The target is a bacterial HIT domain-containing protein, a member of the histidine triad family.

Target sequence: MFELDERLANDTVVIGNFPLSVVLMSRDSRYPWCILVPRMANITESYQLTAEQQQQLCLESAMVAKTLMSEFNGDSMNVAALGNVVSQLHVHHVVRFTSDDTWPGPIWGVGEAVPYSDDVLMAMKSRIAAKLATQQDFIAD

Starting binder, a 71-residue minibinder: GLVMRVDVSQLDKNPNAKTEVDVFRKQDGDRVSYLLVAYRNGVPKQPALTVEARTITEADVRRYFREYFAQ

Modelled complex:
């Protein structure tokens, strides 16, 4: 049975679902940042998915990436799966700006998260969910 | 819900910034308020602003931006 890792759940809010993956948004306000988690039990690496599921994950990732870049007019999209602390397969999508806190380096392990306030968190969730809802097969939470 | 998105980039001191304000209407009984969330290049300014008013116009939003977010 699929269950979202507790650390991921604590650090994010659910935005909605594609056919394969749940879409999360990071609580760190420094970046527009979404995370895809395939709703499959015991998956830690993408090669453990079937070929069809790997193709679906790629499509969902592309839709998230395009949506975030279009909505926020970013300079670069960073996509990564980093399983060393949270082993459940989760794919980060982070919009980068030349003015952001960590440019040009990767965001992981650098600086401190700046949480959204509750009102701003919900506004950001709504903004991303509305834009993702224009994509095929996305269902907002 | 979201009732308005106002481009305020011309009011931003950085001429290259894309700056917007989202306006959410909230109603609690007979009281109406608006939550204004300003974003610069996709990054929200915090805290957000809540104003009590029956209505809100784009001109109001630009004035609130100047007063509370642009400084």
């Amino acid at each position: 049975m699929f269950e979202l890792d507790e650390r991921l759940a604590n650090d994010t809010v659910v935005i909605g679902n594609f056919p394969l993956s749940v879409v999360l948004m990071s609580r760190d306000s420094r970046y527009p940042w979404c995370i895809l988690v395939p709703r499959m039990a015991n998956i830690t690496e993408s090669y453990q998915l079937t070929a069809e599921q790997q193709q679906q994950l790629c499509l969902e990732s592309a839709m998230v990436a395009k949506t975030l870049m279009s909505e926020f007019n970013g300079d670069s999209m960073n996509v990564a799966a980093l399983g060393n602390v949270v082993s459940q397969l989760h794919v980060h999508h982070v919009v980068r700006f030349t003015s952001d806190d960590t440019w040009p380096g990767p965001i992981w392990g650098v600086g401190e998260a700046v949480p959204y306030s509750d009102d701003v968190l919900m506004a950001m969730k709504s903004r991303i969910a509305a834009k993702l809802a224009t994509q095929q097969d996305f269902i907002a939470d | 819900g979201l009732v308005m998105r106002v481009d305020v980039s011309q009011l931003d001191k950085n001429p290259n910034a894309k700056t917007e304000v989202d306006v959410f209407r909230k109603q609690d009984g007979d009281r109406v308020s608006y939550l204004l969330v300003a974003y610069r290049n996709g990054v929200p300014k915090q805290p957000a602003l809540t104003v009590e008013a029956r209505t809100i116009t784009e001109a109001d939003v630009r004035r609130y931006f100047r007063e509370y977010f642009a400084q």

The site combines helical target residues (E71, F72, D119, V120, A123, M124 and R127) with loop residues (S29, R30, P32, N73, F97, S99 and V114 to S117). The binder faces it with three strands and adjoining loops. All structures and effects described here are computed, not measured. Each candidate is made from the best design so far and compared with it.

## Position 10

What does Q to E at position 10, in a binder loop, do?

The change is predicted to be neutral. Neither Q10 nor E10 keeps steady contact with the target, so the added charge has no obvious partner there. The starting design stays in place.

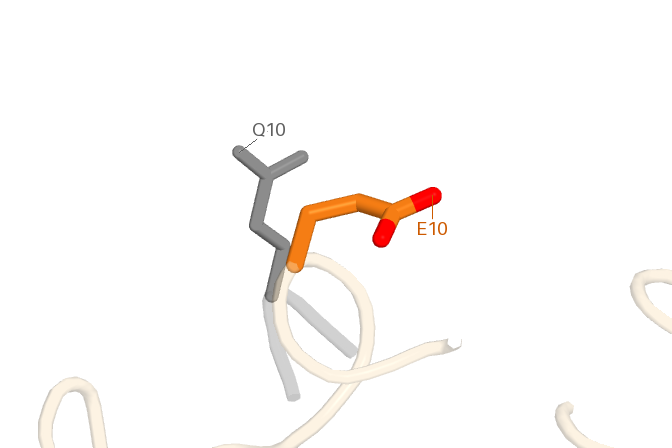
Q to E at position 10, with no target residue near enough to draw; close-ups show old side chains in gray, new ones in orange and target residues in blue. In every panel, a dashed line is a polar contact in that particular model; only those that persist from model to model count as bonds in the text.

## Position 20

How does E to D at position 20, on the binder's second strand, fare?

This candidate is predicted to bind better. Both acids form a salt bridge with target R127, but D is one carbon shorter and may hold the charge in a more suitable place. Binder K18 also gains a hydrogen bond to the backbone of target E71, though it comes near the like charge of R127. D20 is carried forward.

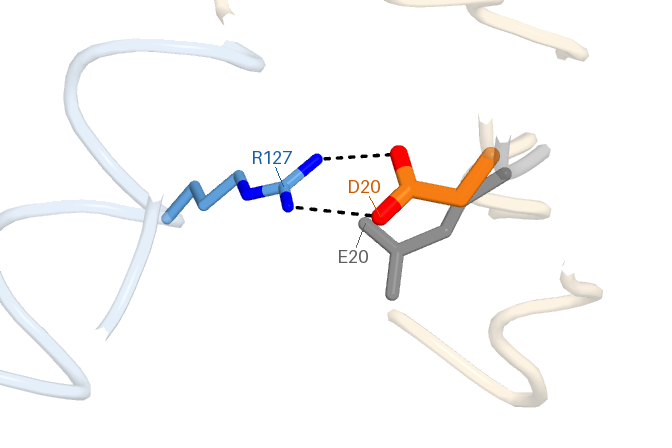
E to D at position 20, beside target R127.

## Positions 13, 64 and 68

What follows from combining K to G at position 13, Y to L at position 64 and Y to H at position 68?

Together they are predicted to be beneficial. Position 13 lies in a loop and the others in the binder's helix, and none has steady target contact before or after. Binder Y39 gains a hydrogen bond to the backbone of target M124, which suggests an indirect effect. No single change can be credited, and all three are kept.

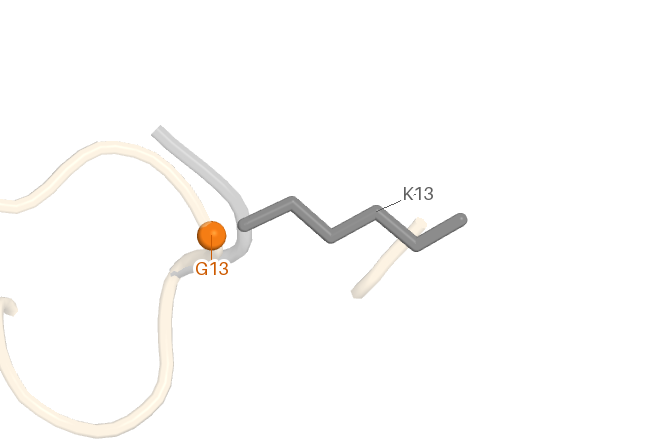
K to G at position 13, with no target residue near enough to draw.

## Position 46

What is the effect of Q to L at position 46, in a binder loop?

The predicted effect is strongly deleterious. Q46 hydrogen-bonds to target S29 and S117 and to the backbone of P115 and S117, while resting against Y116 and V120. With L, the binder cannot be placed reliably. Leucine is similar in size but has no side-chain amide, so losing those hydrogen bonds is a likely cause. Q46 stays.

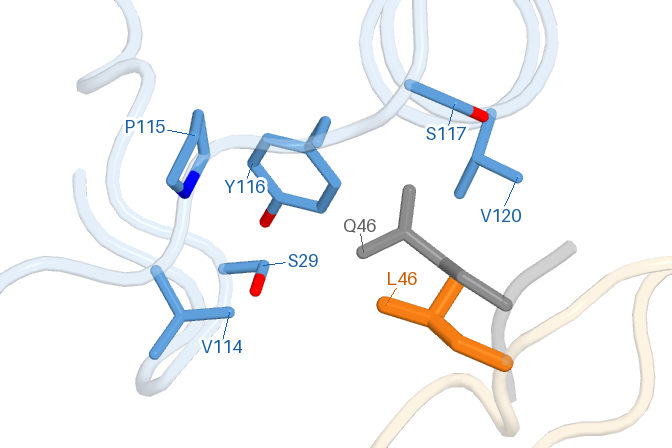
Q to L at position 46, with target S29, P115, Y116, S117 and V120.

## Position 24

What happens with F to I at position 24, on the second strand?

Binding is predicted to be better. Both side chains lie against target A123, while binder V37 loses its own contact with that residue. The smaller, branched isoleucine suits a strand and may fit more easily against the target helix, though the contacts alone do not explain the gain. I24 joins the best design so far.

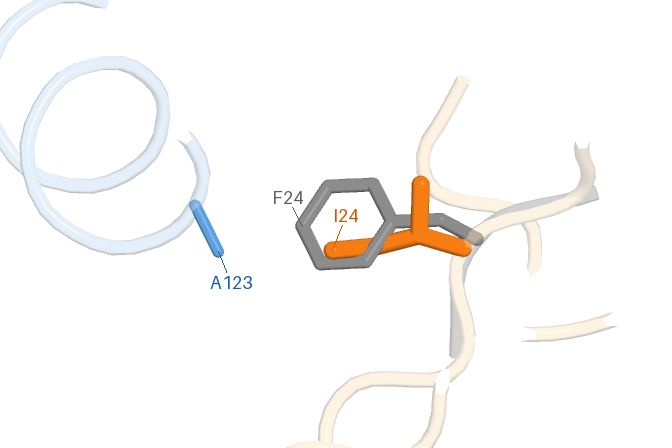
F to I at position 24, next to target A123.

## Position 46 with lysine

How does the binder respond to Q to K at position 46?

It is predicted to bind far worse. Q46 hydrogen-bonds to target S29 and the backbone of P115 and S117, whereas K46 makes no lasting target contact. Binder P44 also comes away from S29. Lysine can donate hydrogen bonds but cannot accept them, so it probably cannot stand in for the amide. The change is dropped.

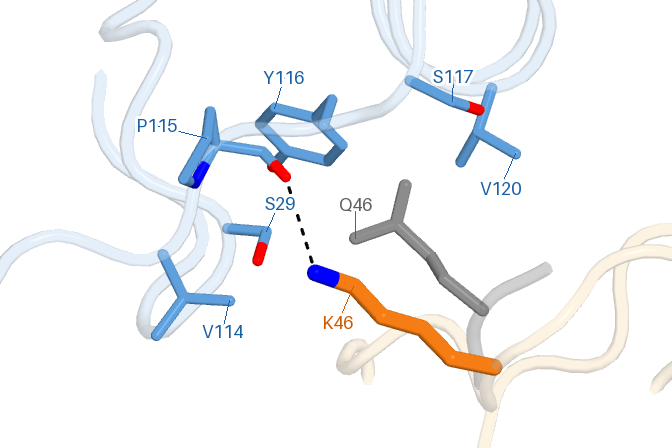
Q to K at position 46, with target S29, P115, Y116, S117 and V120.

## Position 20 with asparagine

What does D to N at position 20 bring?

It is predicted to be strongly deleterious. The salt bridge with target R127 becomes a hydrogen bond. Binder K18 now touches target N73 and binder N41 hydrogen-bonds to S99, but binder V37 leaves V120. Since N has nearly the shape of D, and E also forms the bridge, the negative charge appears to be what matters. D20 remains.

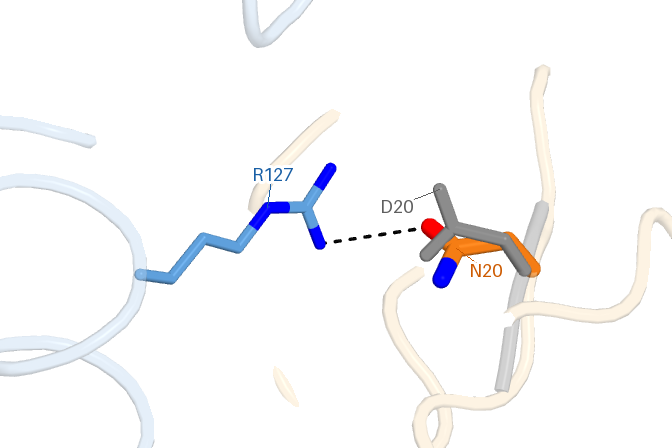
D to N at position 20, beside target R127.

## Position 48

Where does A to Q at position 48, in a binder loop, lead?

The candidate is predicted to bind much worse. A48 only grazes target V120, and with Q no dependable binding arrangement emerges. There may be too little room for a longer, polar side chain here. A48 is retained.

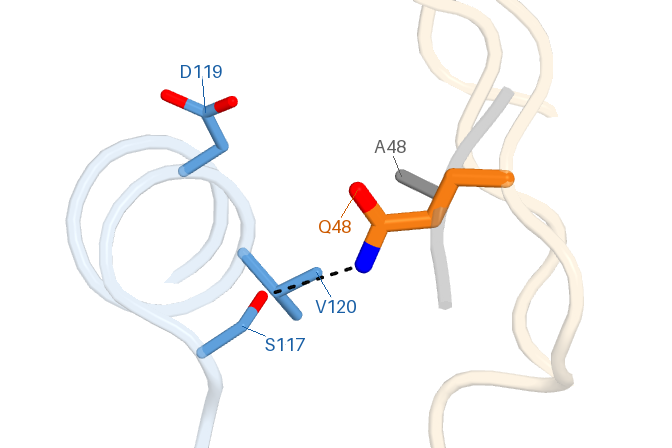
A to Q at position 48, near target S117, D119 and V120.

## Position 46 alongside I24

What does Q to L at position 46 do now that the binder carries I24?

Again the change is predicted to be strongly deleterious. This time L46 settles against target V120, but the hydrogen bonds and the Y116 contact are gone. Binder V43 loses target R30, and binder P44 loses S29. A salt bridge gained between binder K26 and target D119 does not compensate. Hydrophobic contact alone seems insufficient here, and Q46 stays.

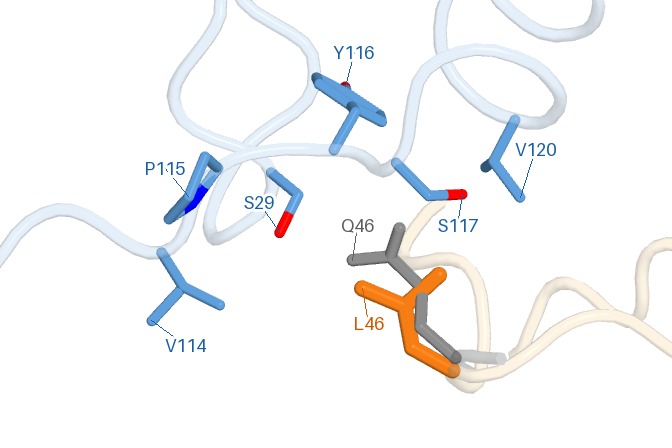
Q to L at position 46, with target S29, P115, Y116, S117 and V120.

## Positions 37, 41 and 42

How do V to Y at position 37, N to F at position 41 and G to P at position 42 fare together?

The combination is predicted to bind far worse. Beforehand, V37 on the third strand meets target V120, loop residue N41 meets F97, and G42 brushes P32, F72 and M124. Afterwards, the binder's placement is uncertain. The rings may crowd the interface, or proline may restrict a loop that needs glycine's freedom, but these causes cannot be separated. None of the changes is kept.

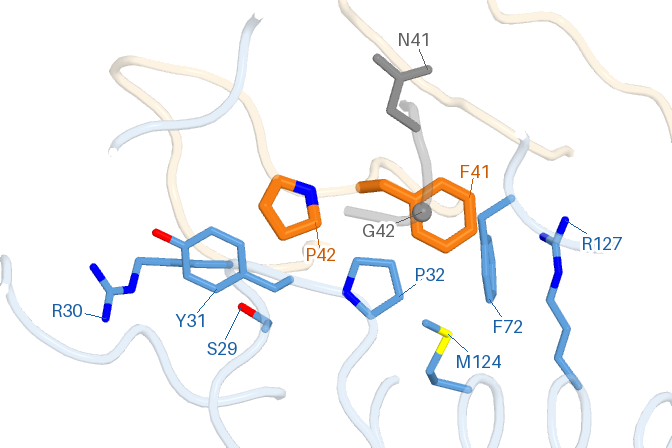
G to P at position 42 and N to F at position 41, laid onto the earlier design's pose near target R30, P32, F72 and M124.

## Position 41

What comes of N to S at position 41?

Predicted binding is much worse. S41 still touches target F97, as N41 does, but binder V37, V43 and P44 lose their contacts with target V120, R30 and S29, respectively. Asparagine may help shape the loop so that its neighbors reach the target. N41 stays.

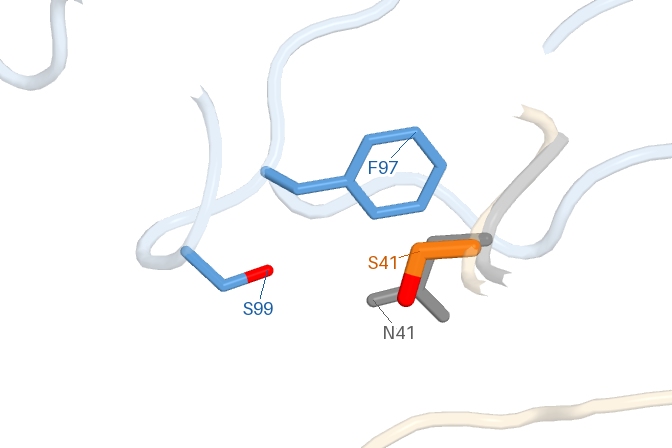
N to S at position 41, with target F97 and S99.

## Positions 5, 41 and 43

What results from R to L at position 5, N to W at position 41 and V to L at position 43?

The set is predicted to be strongly deleterious. R5, on the first strand, forms a salt bridge with target E71 and lies against R127 despite their like charges. N41 touches target F97, and V43 touches R30. The candidate yields no reliable complex. Losing the bridge or enlarging the loop residues could each contribute, and the set is discarded.

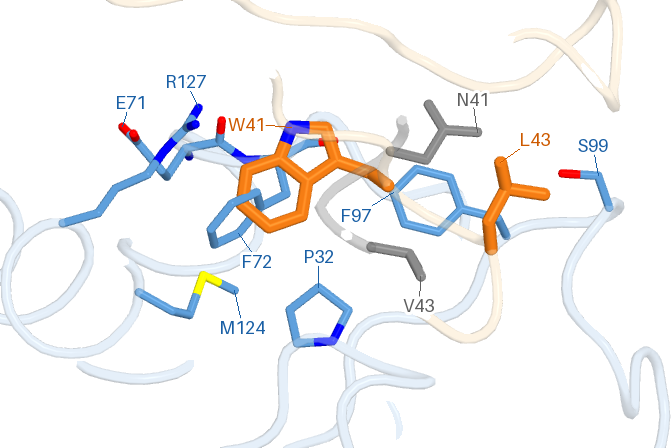
N to W at position 41 and V to L at position 43, laid onto the earlier design's pose near target P32, F72, F97 and S99.

## Positions 5, 22 and 39

What happens with R to E at position 5, D to N at position 22 and Y to D at position 39?

This candidate is predicted to bind far worse, and its position on the target is unresolved. E5 puts an acid where R5 pairs with target E71. N22 removes the charge with which D22, on the second strand, bridges to target R127. D39 removes a third-strand ring that lies against target M124 and R127. Any of these could be costly, and none is adopted.

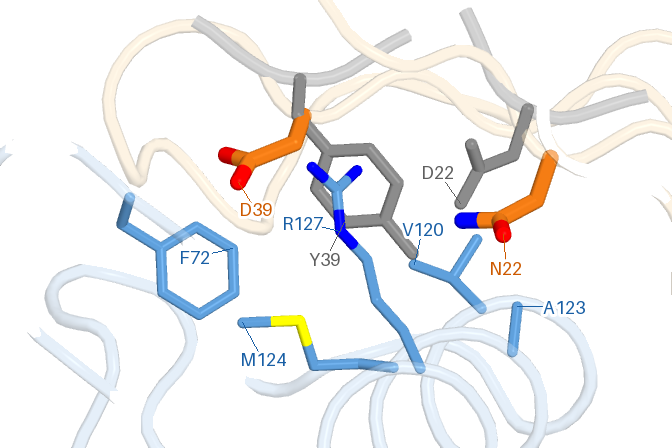
Y to D at position 39 and D to N at position 22, laid onto the earlier design's pose near target A123, M124 and R127.

## Position 39

What does Y to E at position 39 do on its own?

A large deleterious effect is predicted. Y39 covers target M124 and R127, while E39 leaves the binder without a trustworthy placement. An acid might in principle pair with R127, but this spot seems to need the ring's broad surface more than another charge. Y39 remains.

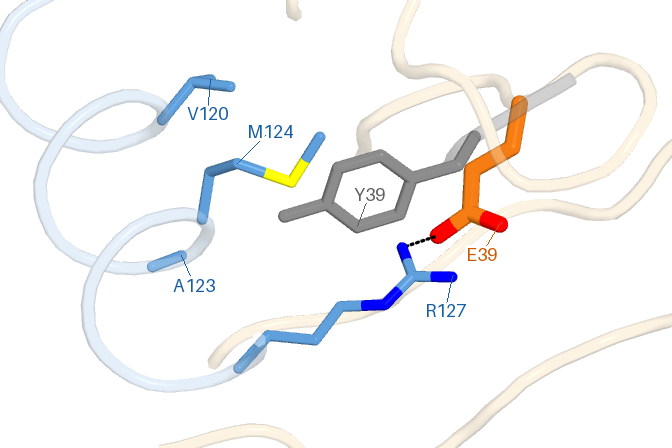
Y to E at position 39, with target V120, A123, M124 and R127.

## Position 37

How does V to F at position 37 turn out?

It is predicted to bind much worse. V37 touches target V120, and F37 reaches D119 and A123 as well. However, binder I24 loses A123, L35 loses D119 and Y39 loses R127. The ring probably props the sheet away from the target helix, gaining contacts at its neighbors' expense. V37 stays.

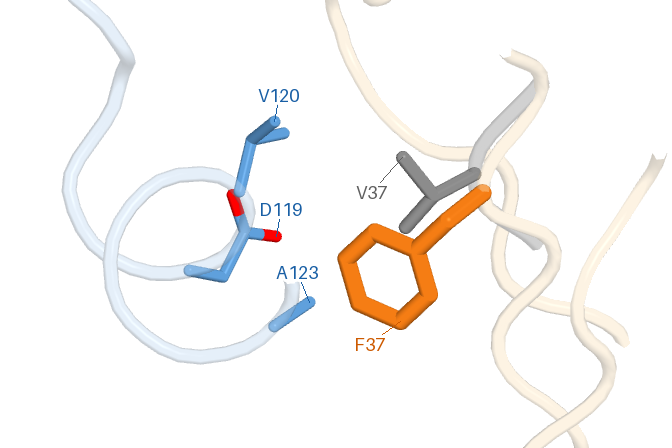
V to F at position 37, with target D119, V120 and A123.

## Position 37 with tryptophan

What is the outcome of V to W at position 37?

This change is predicted to be strongly deleterious. Where V37 sits against target V120, W37 gives no credible bound structure. Along with the phenylalanine result, this suggests a space too tight for an aromatic ring. Valine is kept.

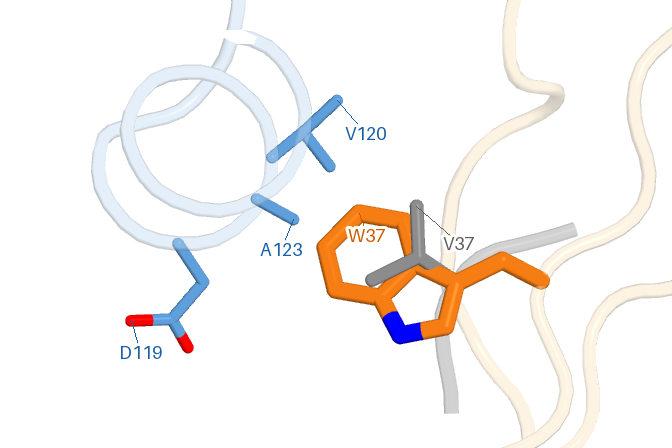
V to W at position 37, with target D119, V120 and A123.

## Position 41 with alanine

How does N to A at position 41 fare?

The candidate is predicted to bind worse, though by less than with serine. A41 keeps the contact with target F97, but binder V37 loses V120 and binder V43 loses R30. Both small replacements disturb the neighbors, so touching F97 is apparently only part of asparagine's role. N41 is retained.

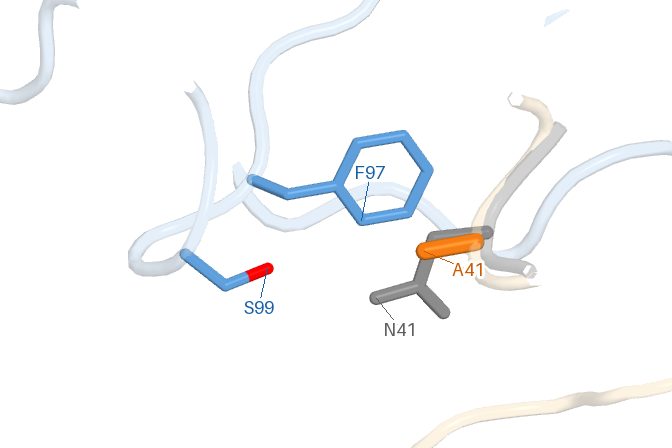
N to A at position 41, with target F97 and S99.

## Positions 5, 22 and 43

What follows from R to A at position 5, D to E at position 22 and V to F at position 43?

Together they are predicted to be strongly deleterious, with no reliable binding geometry. A5 cannot form the salt bridge that R5 makes with target E71. E22 lengthens an acid paired with target R127, and F43 adds bulk where valine meets target R30. Their separate effects are unknown, and all are dropped.

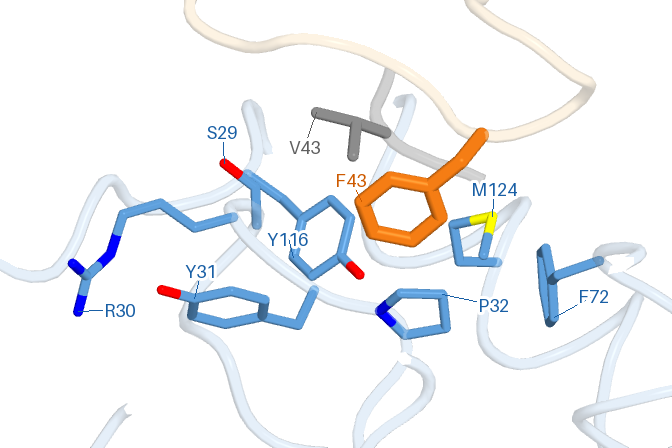
V to F at position 43, near target S29, R30, P32 and Y116.

## The best design and its interface

The best design overall carries K to G at position 13, E to D at position 20, F to I at position 24, Y to L at position 64 and Y to H at position 68. It is predicted to bind far better than the starting design, with a confidently modelled interface.

Final sequence: GLVMRVDVSQLDGNPNAKTDVDVIRKQDGDRVSYLLVAYRNGVPKQPALTVEARTITEADVRRLFREHFAQ

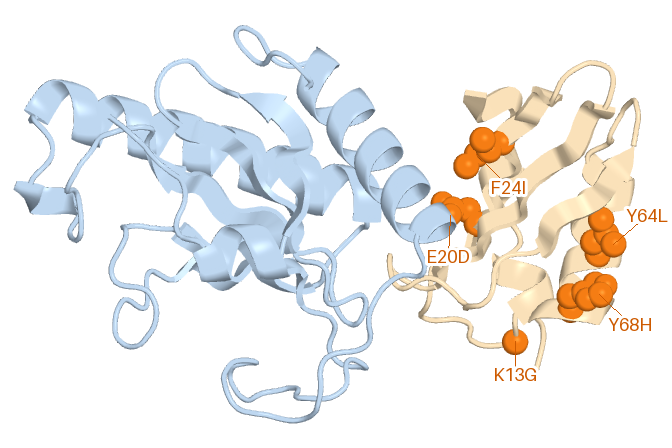
The final complex, with the target in pale blue, the binder in pale orange and side chains that differ from the start as orange spheres.

At target R127, the predictions favor negative charge, supplied by binder D20 and D22. At position 20, D does better than E and far better than N. Binder R5 pairs with target E71, although R5 and D22 are only ever changed in combinations, so their individual importance is uncertain.

Along the target helix from D119 to R127, the predictions favor aliphatic side chains in binder I24, L35 and V37, with the aromatic Y39 over M124 and R127. At the target loops, they favor the amide of binder Q46 for hydrogen bonds to S29 and the backbone of P115 and S117. They also favor binder N41 beside F97, with V43 against R30 and P44 against S29, Y116 and V120.

The changes to avoid, by these predictions, are aromatic rings at binder position 37, a longer polar side chain at 48, an acid at 39, small replacements at 41, and loss of the charge at 20 or the amide at 46.